Engineer: The target is a TetR-family transcriptional regulator from Alphaproteobacteria, and the binder is a 115-residue nanobody. Residues are numbered sequentially along each chain shown.
Target: MHPGRRKRTLMTDQSVTKRTPTMTEASPRRRRKEARPAEVLEAALETFARKGFSATRMDDVAARAGIAKGTIYLYYPSKEALFEAVVREYLVENIARAEAALAHPAPTHAERLRRAVGIMGQVILDPRRAALPKLVLADGGMFPEIARFYRREVVGRGLGLLAGIVRAGIAAGEFRPVDPEAAVRLFVSPILITALWQITFSPVEEHSMPPETLLALHADLFLRGLCVSPPEGDR
Starting binder: QVQLQESGGGLVQAGGSLRLSCAVSGITVSKAFMYWYRQAPGKQRELVAIIDWANYIYYADSAKGRFTISRDNTKNTVYLQMDNLKPEDTAVYYCNAFFNLDDYWGQGTQVTVSS

Co-folded model of the target and the binder:
């Protein structure tokens, strides 16, 4: 299989494929060991978003990506492995970047949380990315491996990062002494529901509330409740 | 391609005023975190003011009461009105935008306050 070149057909040139079990990386074998063709992951995301995890078959993804049925299994041994790769590509990488961005100095821990709301909004309000938490909530009960993966790699990392900020703010006397894990669960929930609302209800609404309006109100209400001294509007 | 261009710096006597502008292209300032920083020779860069996507405004202690950050969404431009300038305000002033997980910086504009 070729990487995500512009060839619409990921259907490889099988006529030159006398390479297994040998390596043919003279041109690019070693990179193929690590490469995940962007076209396959994009096809997978779109298929999962449309059909859900349960109804998606590996063959559906292969067909959408323009590759032979068996070829997808060379990259991903199961539907669960494919789902994990999609989540890593579209969410986990952005969480790692968000961790770095939130490490940037901020004048207060409250300002760091405001930055976190903005970052989360920019990431999860993309309708393609919002499909992933929707899918896990819908299908995770029947497929505990995807729920466990998502809980660990997306939810666990995000909540852990935010809980660290809350703990630091409590230690500095900026935030009320609350349970940091509970506080961050409350903190992220309106952001998640805003993303789900956008892809579920907004398409059937005549006039939709801009998501930024809801997130701004959320940040204001939450920080007024969390801070020892409520933040001023033009601080 | 995102570009930030500062203008409005210059030489001014103590007690005077300057208005810095940061014209932005490639991103929408009303959806970004917008910052003014400054750096005096031999010192570390320090935050001056923030205006964020939710219209929340923050001033460093050195700026509070003298400086005003604002933005004009129709011109996609952020301003820093600096009043009652002091020699200690002499620095290169930088505009910074944080958007979509990336930081973007202008090249800076020199502000010099003479006594």
């Amino acid at each position: 299989m070729h990487p995500g070149r512009r060839k619409r057909t990921l259907m490889t040139d099988q006529s030159v494929t006398k390479r297994t079990p040998t390596m043919t990386e003279a041109s690019p074998r070693r990179r193929r060991k690590e490469a995940r063709p962007a076209e396959v992951l994009e096809a997978a995301l779109e298929t999962f978003a449309r059909k859900g995890f349960s109804a998606t078959r590996m063959d559906d993804v292969a067909a959408r990506a323009g590759i032979a049925k068996g070829t997808i299994y060379l990259y991903y041994p199961s539907k669960e492995a494919l789902f994990e790769a999609v989540v890593r590509e579209y969410l986990v990488e952005n969480i790692a970047r968000a961790e770095a961005a939130l490490a940037h100095p901020a004048p207060t821990h409250a300002e760091r949380l405001r930055r976190a709301v903005g970052i989360m909004g920019q990431v999860i309000l993309d309708p393609r990315r919002a499909a992933l938490p929707k899918l896990v909530l819908a299908d995770g009960g029947m497929f505990p491996e995807i729920a466990r993966f998502y809980r660990r790699e997306v939810v666990g990392r995000g909540l852990g990062l935010l809980a660290g900020i809350v703990r630091a703010g409590i230690a500095a006397g900026e935030f009320r002494p609350v349970d940091p894990e509970a506080a961050v669960r409350l903190f992220v929930s309106p952001i998640l529901i805003t993303a789900l609302w956008q892809i579920t209800f907004s398409p059937v609404e005549e006039h939709s509330m801009p998501p930024e309006t809801l997130l701004a109100l959320h940040a204001d209400l939450f920080l007024r409740g969390l801070c020892v001294s409520p933040p001023e509007g033009d601080r | 391609q995102v570009q930030l261009q500062e203008s409005g710096g210059g030489l001014v006597q103590a007690g005077g005023s300057l208005r810095l502008s940061c014209a932005v292209s490639g991103i929408t300032v009303s959806k970004a975190f917008m910052y003014w920083y400054r750096q005096a020779p031999g010192k570390q860069r320090e935050l001056v003011a923030i205006i964020d996507w939710a219209n929340y405004i923050y001033y460093a202690d050195s700026a509070k009461g003298r400086f005003t950050i604002s933005r004009d969404n129709t011109k996609n431009t952020v301003y820093l009105q600096m009043d009652n300038l002091k020699p200690e305000d002499t620095a290169v002033y930088y505009c910074n935008a944080f958007f979509n997980l990336d930081d973007y910086w202008g090249q800076g504009t020199q502000v010099t306050v003479s006594s």
How does the starting design sit?

Analyst: It is modelled against a mostly helical surface of the target, with loops at the edge. In CDR3, L101 nestles among the target's N94, R97, A98 and I119, F98 lies against A101, R115 and I119, and F99 meets Q122. D102 forms a salt bridge with R97, and N100 hydrogen-bonds to Q122 through its backbone. In CDR2, W53 covers V117, G118, L215 and A216, A54 rests on A216, and Y56 reaches R114, E232 and G233. I50 and Y58, with framework L47, line P107. In CDR1, F33 sits over R114, R115 and G118, while Y35 hydrogen-bonds to R115. One blemish is D52, close to the like-charged E111.

Every structure here is computed, and so is every verdict on binding; nothing has been measured.

Engineer: Start with F99→V in CDR3. F99 lies against the target's Q122. I need a mutant at least as good as the incumbent. Does this one clear that bar?

Analyst: Yes, it is predicted to match it, though not to surpass it, so the incumbent stays. V99 makes only slight contact with Q122. The phenylalanine ring probably earns little at this spot, since trimming it costs nothing noticeable.

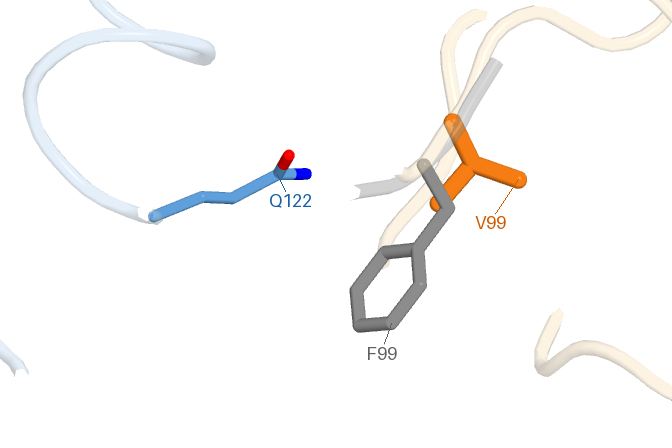
Close-up of F99→V, with the old side chain in gray, the new one in orange and the target's Q122 in blue. Only one of the repeated predictions is pictured each time, with dashes for its possible hydrogen bonds; the description keeps to bonds found in a majority of the models.

Engineer: Next door, F98→Y adds a hydroxyl to a ring that sits against the target's A101, R115 and I119. Is that edit bad news for binding?

Analyst: Yes, bad news: the mutant is predicted to bind worse, and F98 stays. The model doesn't settle on a reliable placement for Y98, so its contacts can't be read. A likely reason is that the added polar group suits poorly a spot lined partly by A101 and I119.

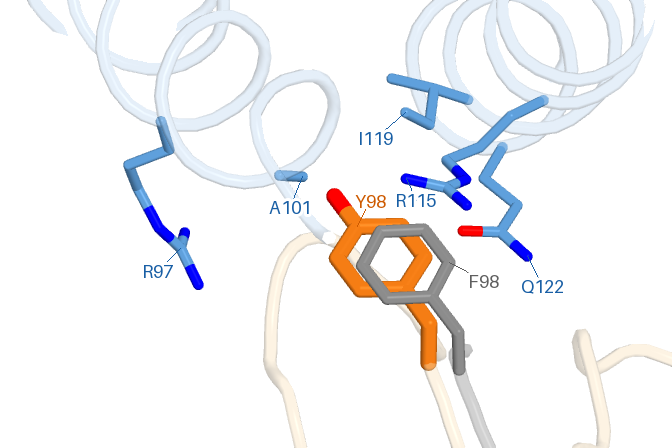
Close-up of F98→Y with the target's R97, A101, R115, I119 and Q122.

Engineer: Now L101→F, also in CDR3. L101 fits among the target's N94, R97, A98 and I119. Does the mutant represent an improvement in binding?

Analyst: An improvement, by prediction, and L101→F is carried forward. F101 keeps all four neighbours and adds V123. N100 gains a backbone hydrogen bond to R97, while Y56 loses its contacts with E232. The larger aromatic side chain probably fills more of this largely greasy patch.

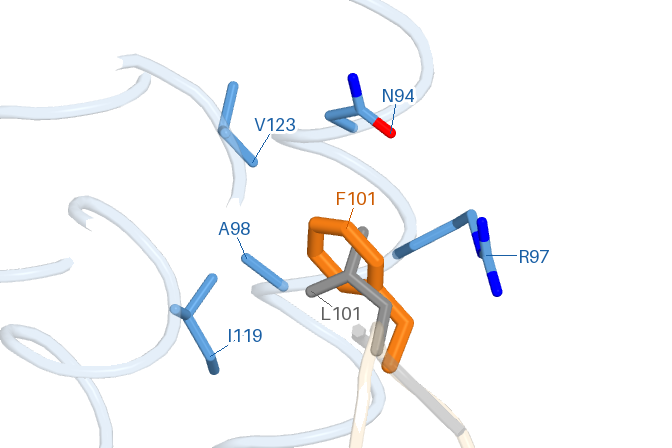
Close-up of L101→F with the target's N94, R97, A98, I119 and V123.

Engineer: With F101 in the incumbent, take Y35→F in CDR1. It removes the hydroxyl from a tyrosine that hydrogen-bonds to the target's R115. Does that favour binding or disfavour it?

Analyst: It is expected to disfavour it, so Y35 stays. F35 has no dependable position in the model. Phenylalanine can't make the side-chain hydrogen bond to R115, which is the probable cost.

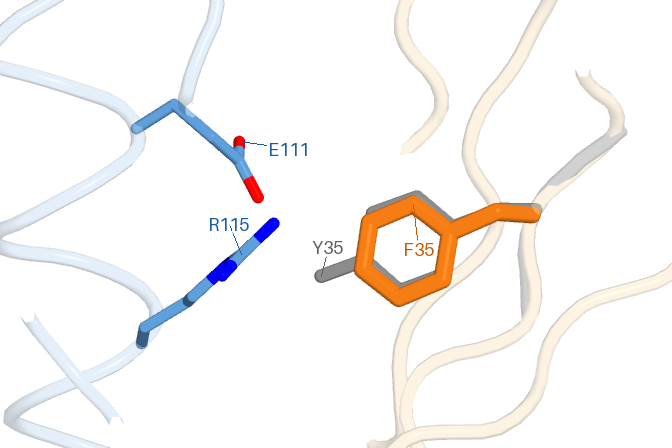
Close-up of Y35→F with the target's E111 and R115.

Engineer: In CDR2, Y56 now rests on the target's R114 and G233. Statement: Y56→I would impair recognition of the target. True?

Analyst: True, and by a large margin in the predictions. The edit is dropped. I56 can't be placed with confidence. Isoleucine has neither an aromatic ring nor a polar group to offer R114, which may be why it does so poorly.

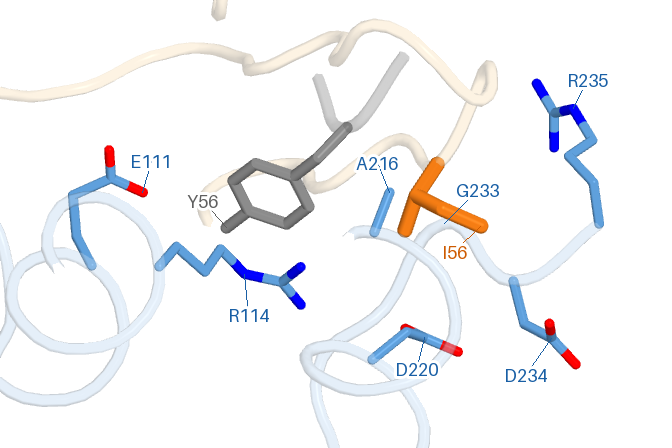
Close-up of Y56→I with the target's E111, R114, A216, D220, G233, D234 and R235.

Engineer: Back to F98, this time F98→W. The phenylalanine still touches the target's A101, R115 and I119. Label the mutant as gain, loss or neutral.

Analyst: Loss, as modelled, so F98 remains. W98 reaches the same three residues, but the surroundings suffer: F33 leaves G118, Y58 leaves P107, N100 drops its backbone bond to R97, and D52 again lies near E111. Tryptophan is bulkier, so it may fit only by displacing its neighbours.

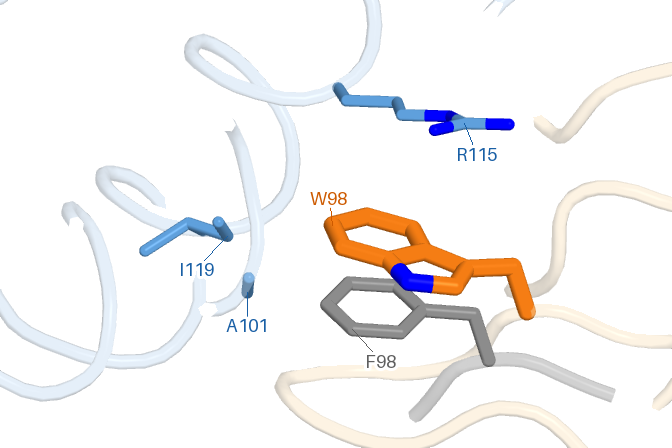
Close-up of F98→W with the target's A101, R115 and I119.

Engineer: Return to position 56, where the tyrosine lies on the target's R114 and G233. I need a binder at least as good as the incumbent. Does Y56→H clear that bar?

Analyst: Yes, and it is predicted to surpass it by a wide margin, so H56 joins F101 in the incumbent. H56 hydrogen-bonds to the target's E111 and rests against both E111 and R114. Y58 also gains contact with E111. Histidine is smaller than tyrosine but still aromatic and polar, which plausibly suits this charged pair.

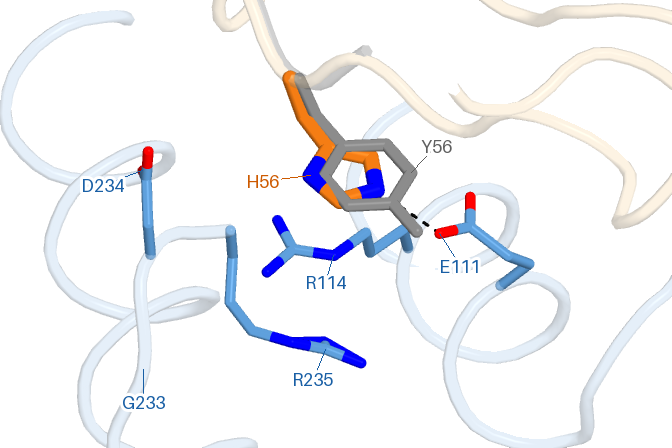
Close-up of Y56→H with the target's E111, R114, G233, D234 and R235.

Engineer: In CDR3, D103 now forms a salt bridge with the target's R115. Would D103→S be bad news for binding?

Analyst: Yes, it is predicted to be worse, and D103 stays for now. S103 holds no steady contact with the target. Serine is uncharged, so the attraction to R115 is lost, which probably explains the decline.

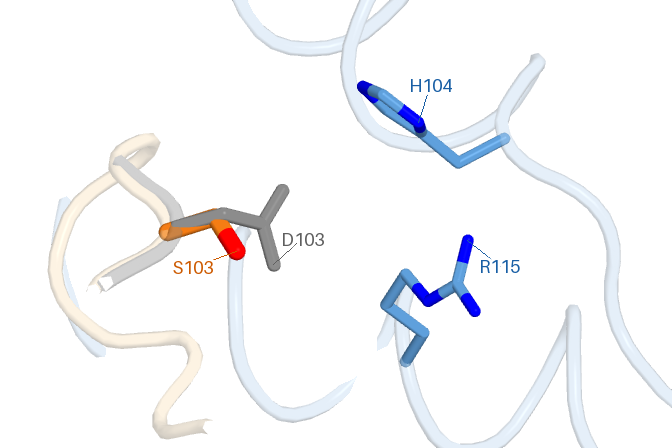
Close-up of D103→S with the target's H104 and R115.

Engineer: Consider W53→I in CDR2. The tryptophan covers the target's V117, G118, L215 and A216. Does the mutant represent an improvement?

Analyst: No, a regression, and a large one by prediction. W53 is kept. The model gives no trustworthy position for I53. Isoleucine is greasy too, but much smaller and without the broad aromatic surface, so it probably can't cover the same patch.

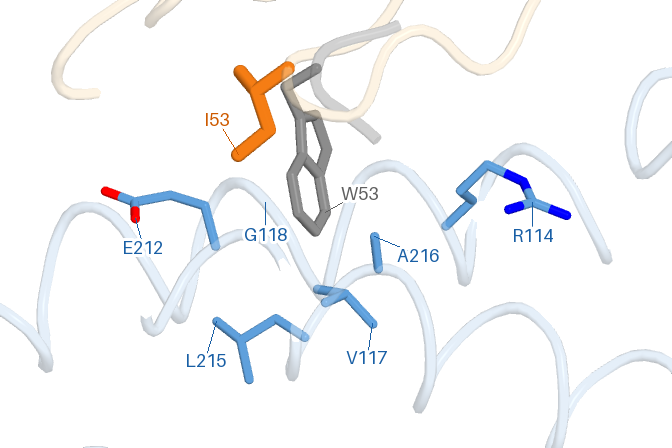
Close-up of W53→I with the target's R114, V117, G118, E212, L215 and A216.

Engineer: Y35 again, with its hydrogen bond to the target's R115. Y35→D puts a negative charge near that arginine. Does it favour binding or disfavour it?

Analyst: It is predicted to disfavour it, and Y35 stays. D35 has only marginal contact with R115. H56 picks up a hydrogen bond to R114 and touches G233, but F99 loses Q122. Opposite charge looks helpful on paper, yet aspartate is much shorter than tyrosine and may not reach far enough to use it.

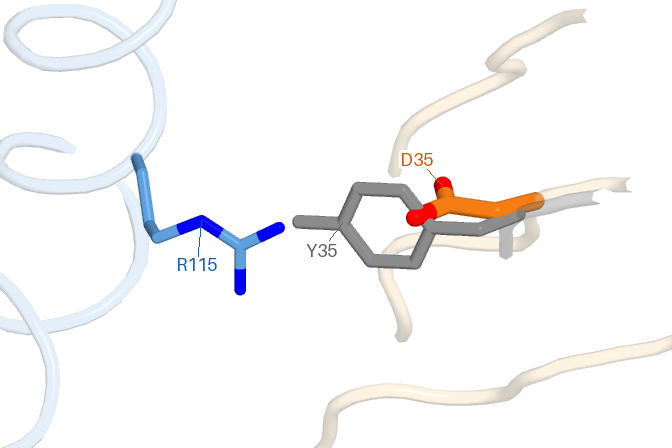
Close-up of Y35→D with the target's R115.

Engineer: D103 still has its salt bridge to the target's R115. Statement: replacing it through D103→W would impair recognition. True?

Analyst: Not true; recognition is predicted to improve, and W103 joins F101 and H56 in the incumbent. W103 lies against the target's H104 and R115, and Y58 gains T108, though H56 no longer rests on E111. The broad aromatic surface probably more than repays the lost charge pairing, whereas serine offered neither.

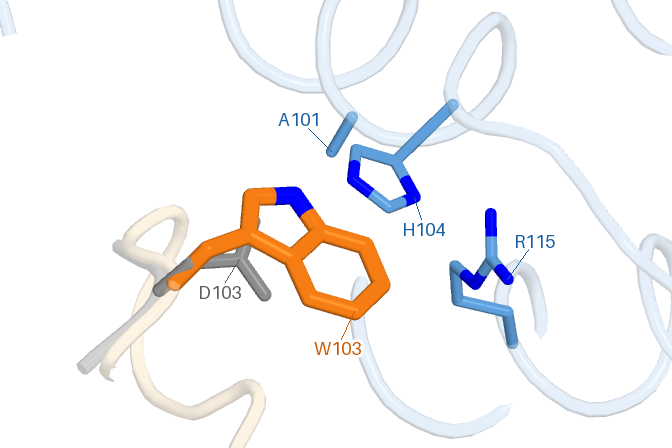
Close-up of D103→W with the target's A101, H104 and R115.

Engineer: In CDR2, Y58 touches the target's P107, T108 and E111. Y58→F removes only its hydroxyl. Gain, loss or neutral?

Analyst: Neutral, by prediction, so the incumbent keeps Y58. F58 meets the same three residues. The ring seems to do the work here, with little sign that the hydroxyl matters.

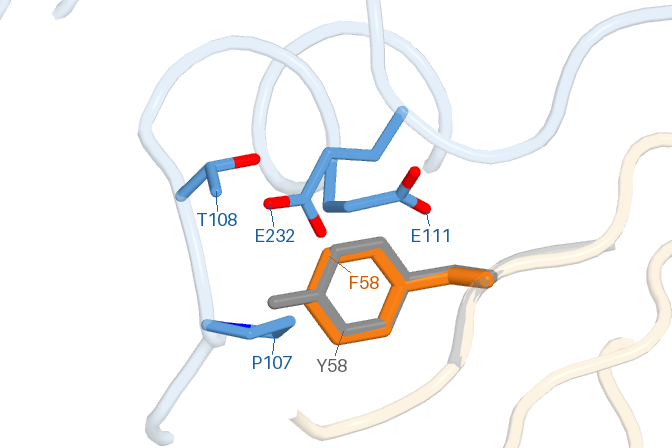
Close-up of Y58→F with the target's P107, T108, E111 and E232.

Engineer: A54, also in CDR2, sits on the target's A216. Does A54→N give a binder at least as good as the incumbent?

Analyst: No, it falls far short in the predictions, and A54 stays. N54 still touches A216, but the whole pose shifts and framework K64 loses its salt bridge with the target's E232. Asparagine is larger and polar, so it may be too much for a position where alanine fits closely.

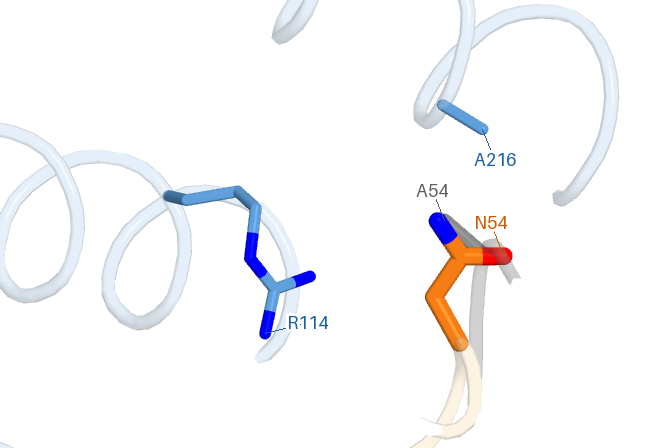
Close-up of A54→N with the target's R114 and A216.

Engineer: Y58 is still on the target's P107, T108 and E111. Would Y58→E be bad news?

Analyst: Yes, the mutant is predicted to be worse, so Y58 remains. E58 leaves P107 and T108 and ends up near E111, which carries the same negative charge. Y35 gains hydrogen bonds to E111 and R115, but I50 loses P107 and H56 loses its bond to E111. Repulsion between like charges, along with the missing ring, is the likely problem.

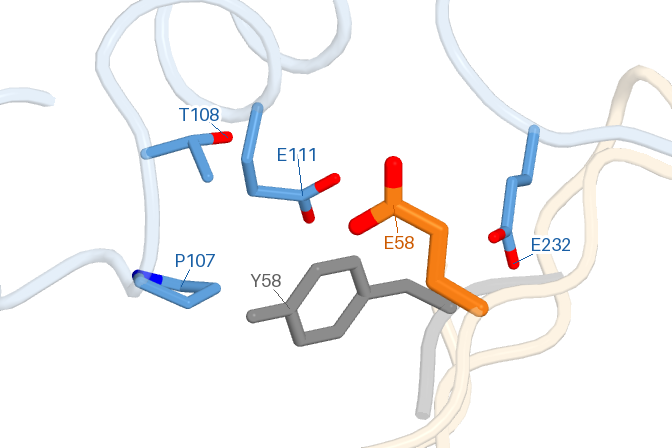
Close-up of Y58→E with the target's P107, T108, E111 and E232.

Engineer: In CDR1, F33 lies over the target's R114, R115 and G118. F33→Y keeps the ring and adds a hydroxyl. Does it improve binding?

Analyst: No, a regression by prediction, and F33 stays. Oddly, Y33 keeps all three contacts and its side chain adds hydrogen bonding to the backbone of those residues, while H56 regains contact with E111. The contacts don't explain the decline, so it is a reminder that extra hydrogen bonds in a model don't guarantee a better prediction.

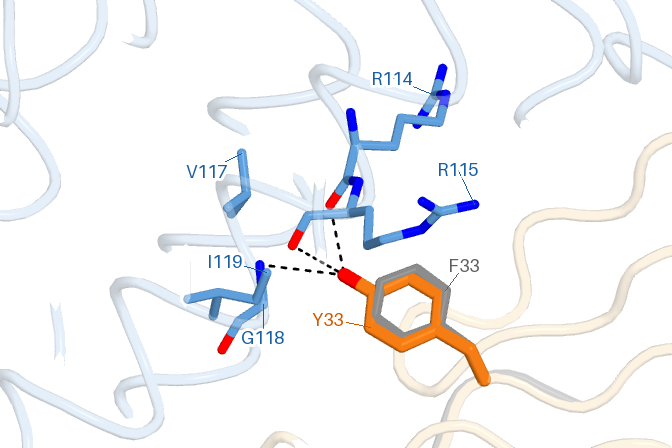
Close-up of F33→Y with the target's R114, R115, V117, G118 and I119.

Engineer: F99→V once more, now beside F101, H56 and W103. F99 still lies against the target's Q122. Does the edit favour binding or disfavour it?

Analyst: Neither, it seems: the prediction is about level, and the incumbent keeps F99. V99 again has only faint contact with Q122, while K31 gains a backbone hydrogen bond to it. The ring still appears dispensable in this changed setting.

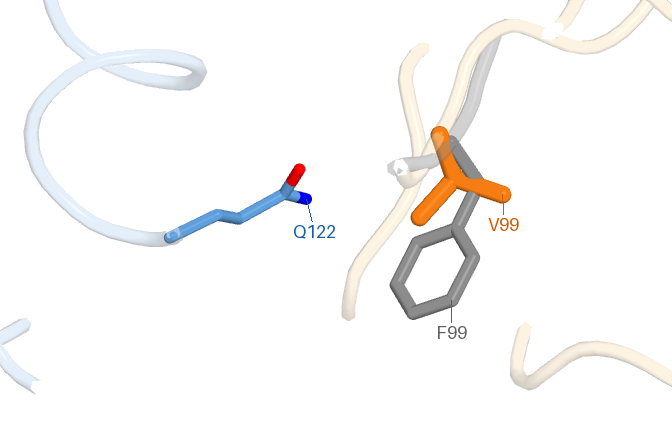
Close-up of F99→V with the target's Q122.

Engineer: So which design finishes best?

Analyst: The incumbent carrying L101→F, Y56→H and D103→W. It is predicted to bind far better than the starting design, and its modelled interface is confident.
Final binder: QVQLQESGGGLVQAGGSLRLSCAVSGITVSKAFMYWYRQAPGKQRELVAIIDWANHIYYADSAKGRFTISRDNTKNTVYLQMDNLKPEDTAVYYCNAFFNFDWYWGQGTQVTVSS

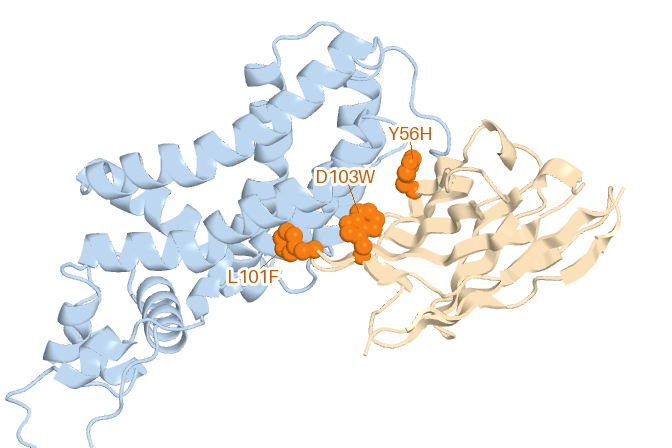
The whole final complex, with the target in pale blue, the binder in pale orange and the side chains that differ from the start as orange spheres.

Engineer: What does this target want from a binder?

Analyst: The predictions favor aromatic side chains matched in size to each spot. Position 101 does better with phenylalanine than leucine among N94, R97, A98, I119 and V123. Position 53 wants tryptophan's breadth over V117, G118, L215 and A216, and position 103 gains from tryptophan against H104 and R115.

Bigger or more polar isn't always better. Position 98 prefers phenylalanine to tyrosine or tryptophan, position 33 prefers it to tyrosine, and position 54 is best left as alanine beside A216.

Near the charged pair E111 and R114, position 56 favors histidine, small, polar and aromatic, over tyrosine and especially isoleucine. Position 58 needs a ring, with or without a hydroxyl, and glutamate there should be avoided because E111 is already negative. At position 35, tyrosine outdoes phenylalanine and aspartate, though its bond to R115 is absent from the final model, so its role is less certain. Position 99 tolerates either phenylalanine or valine, which leaves it the freest of the positions tried.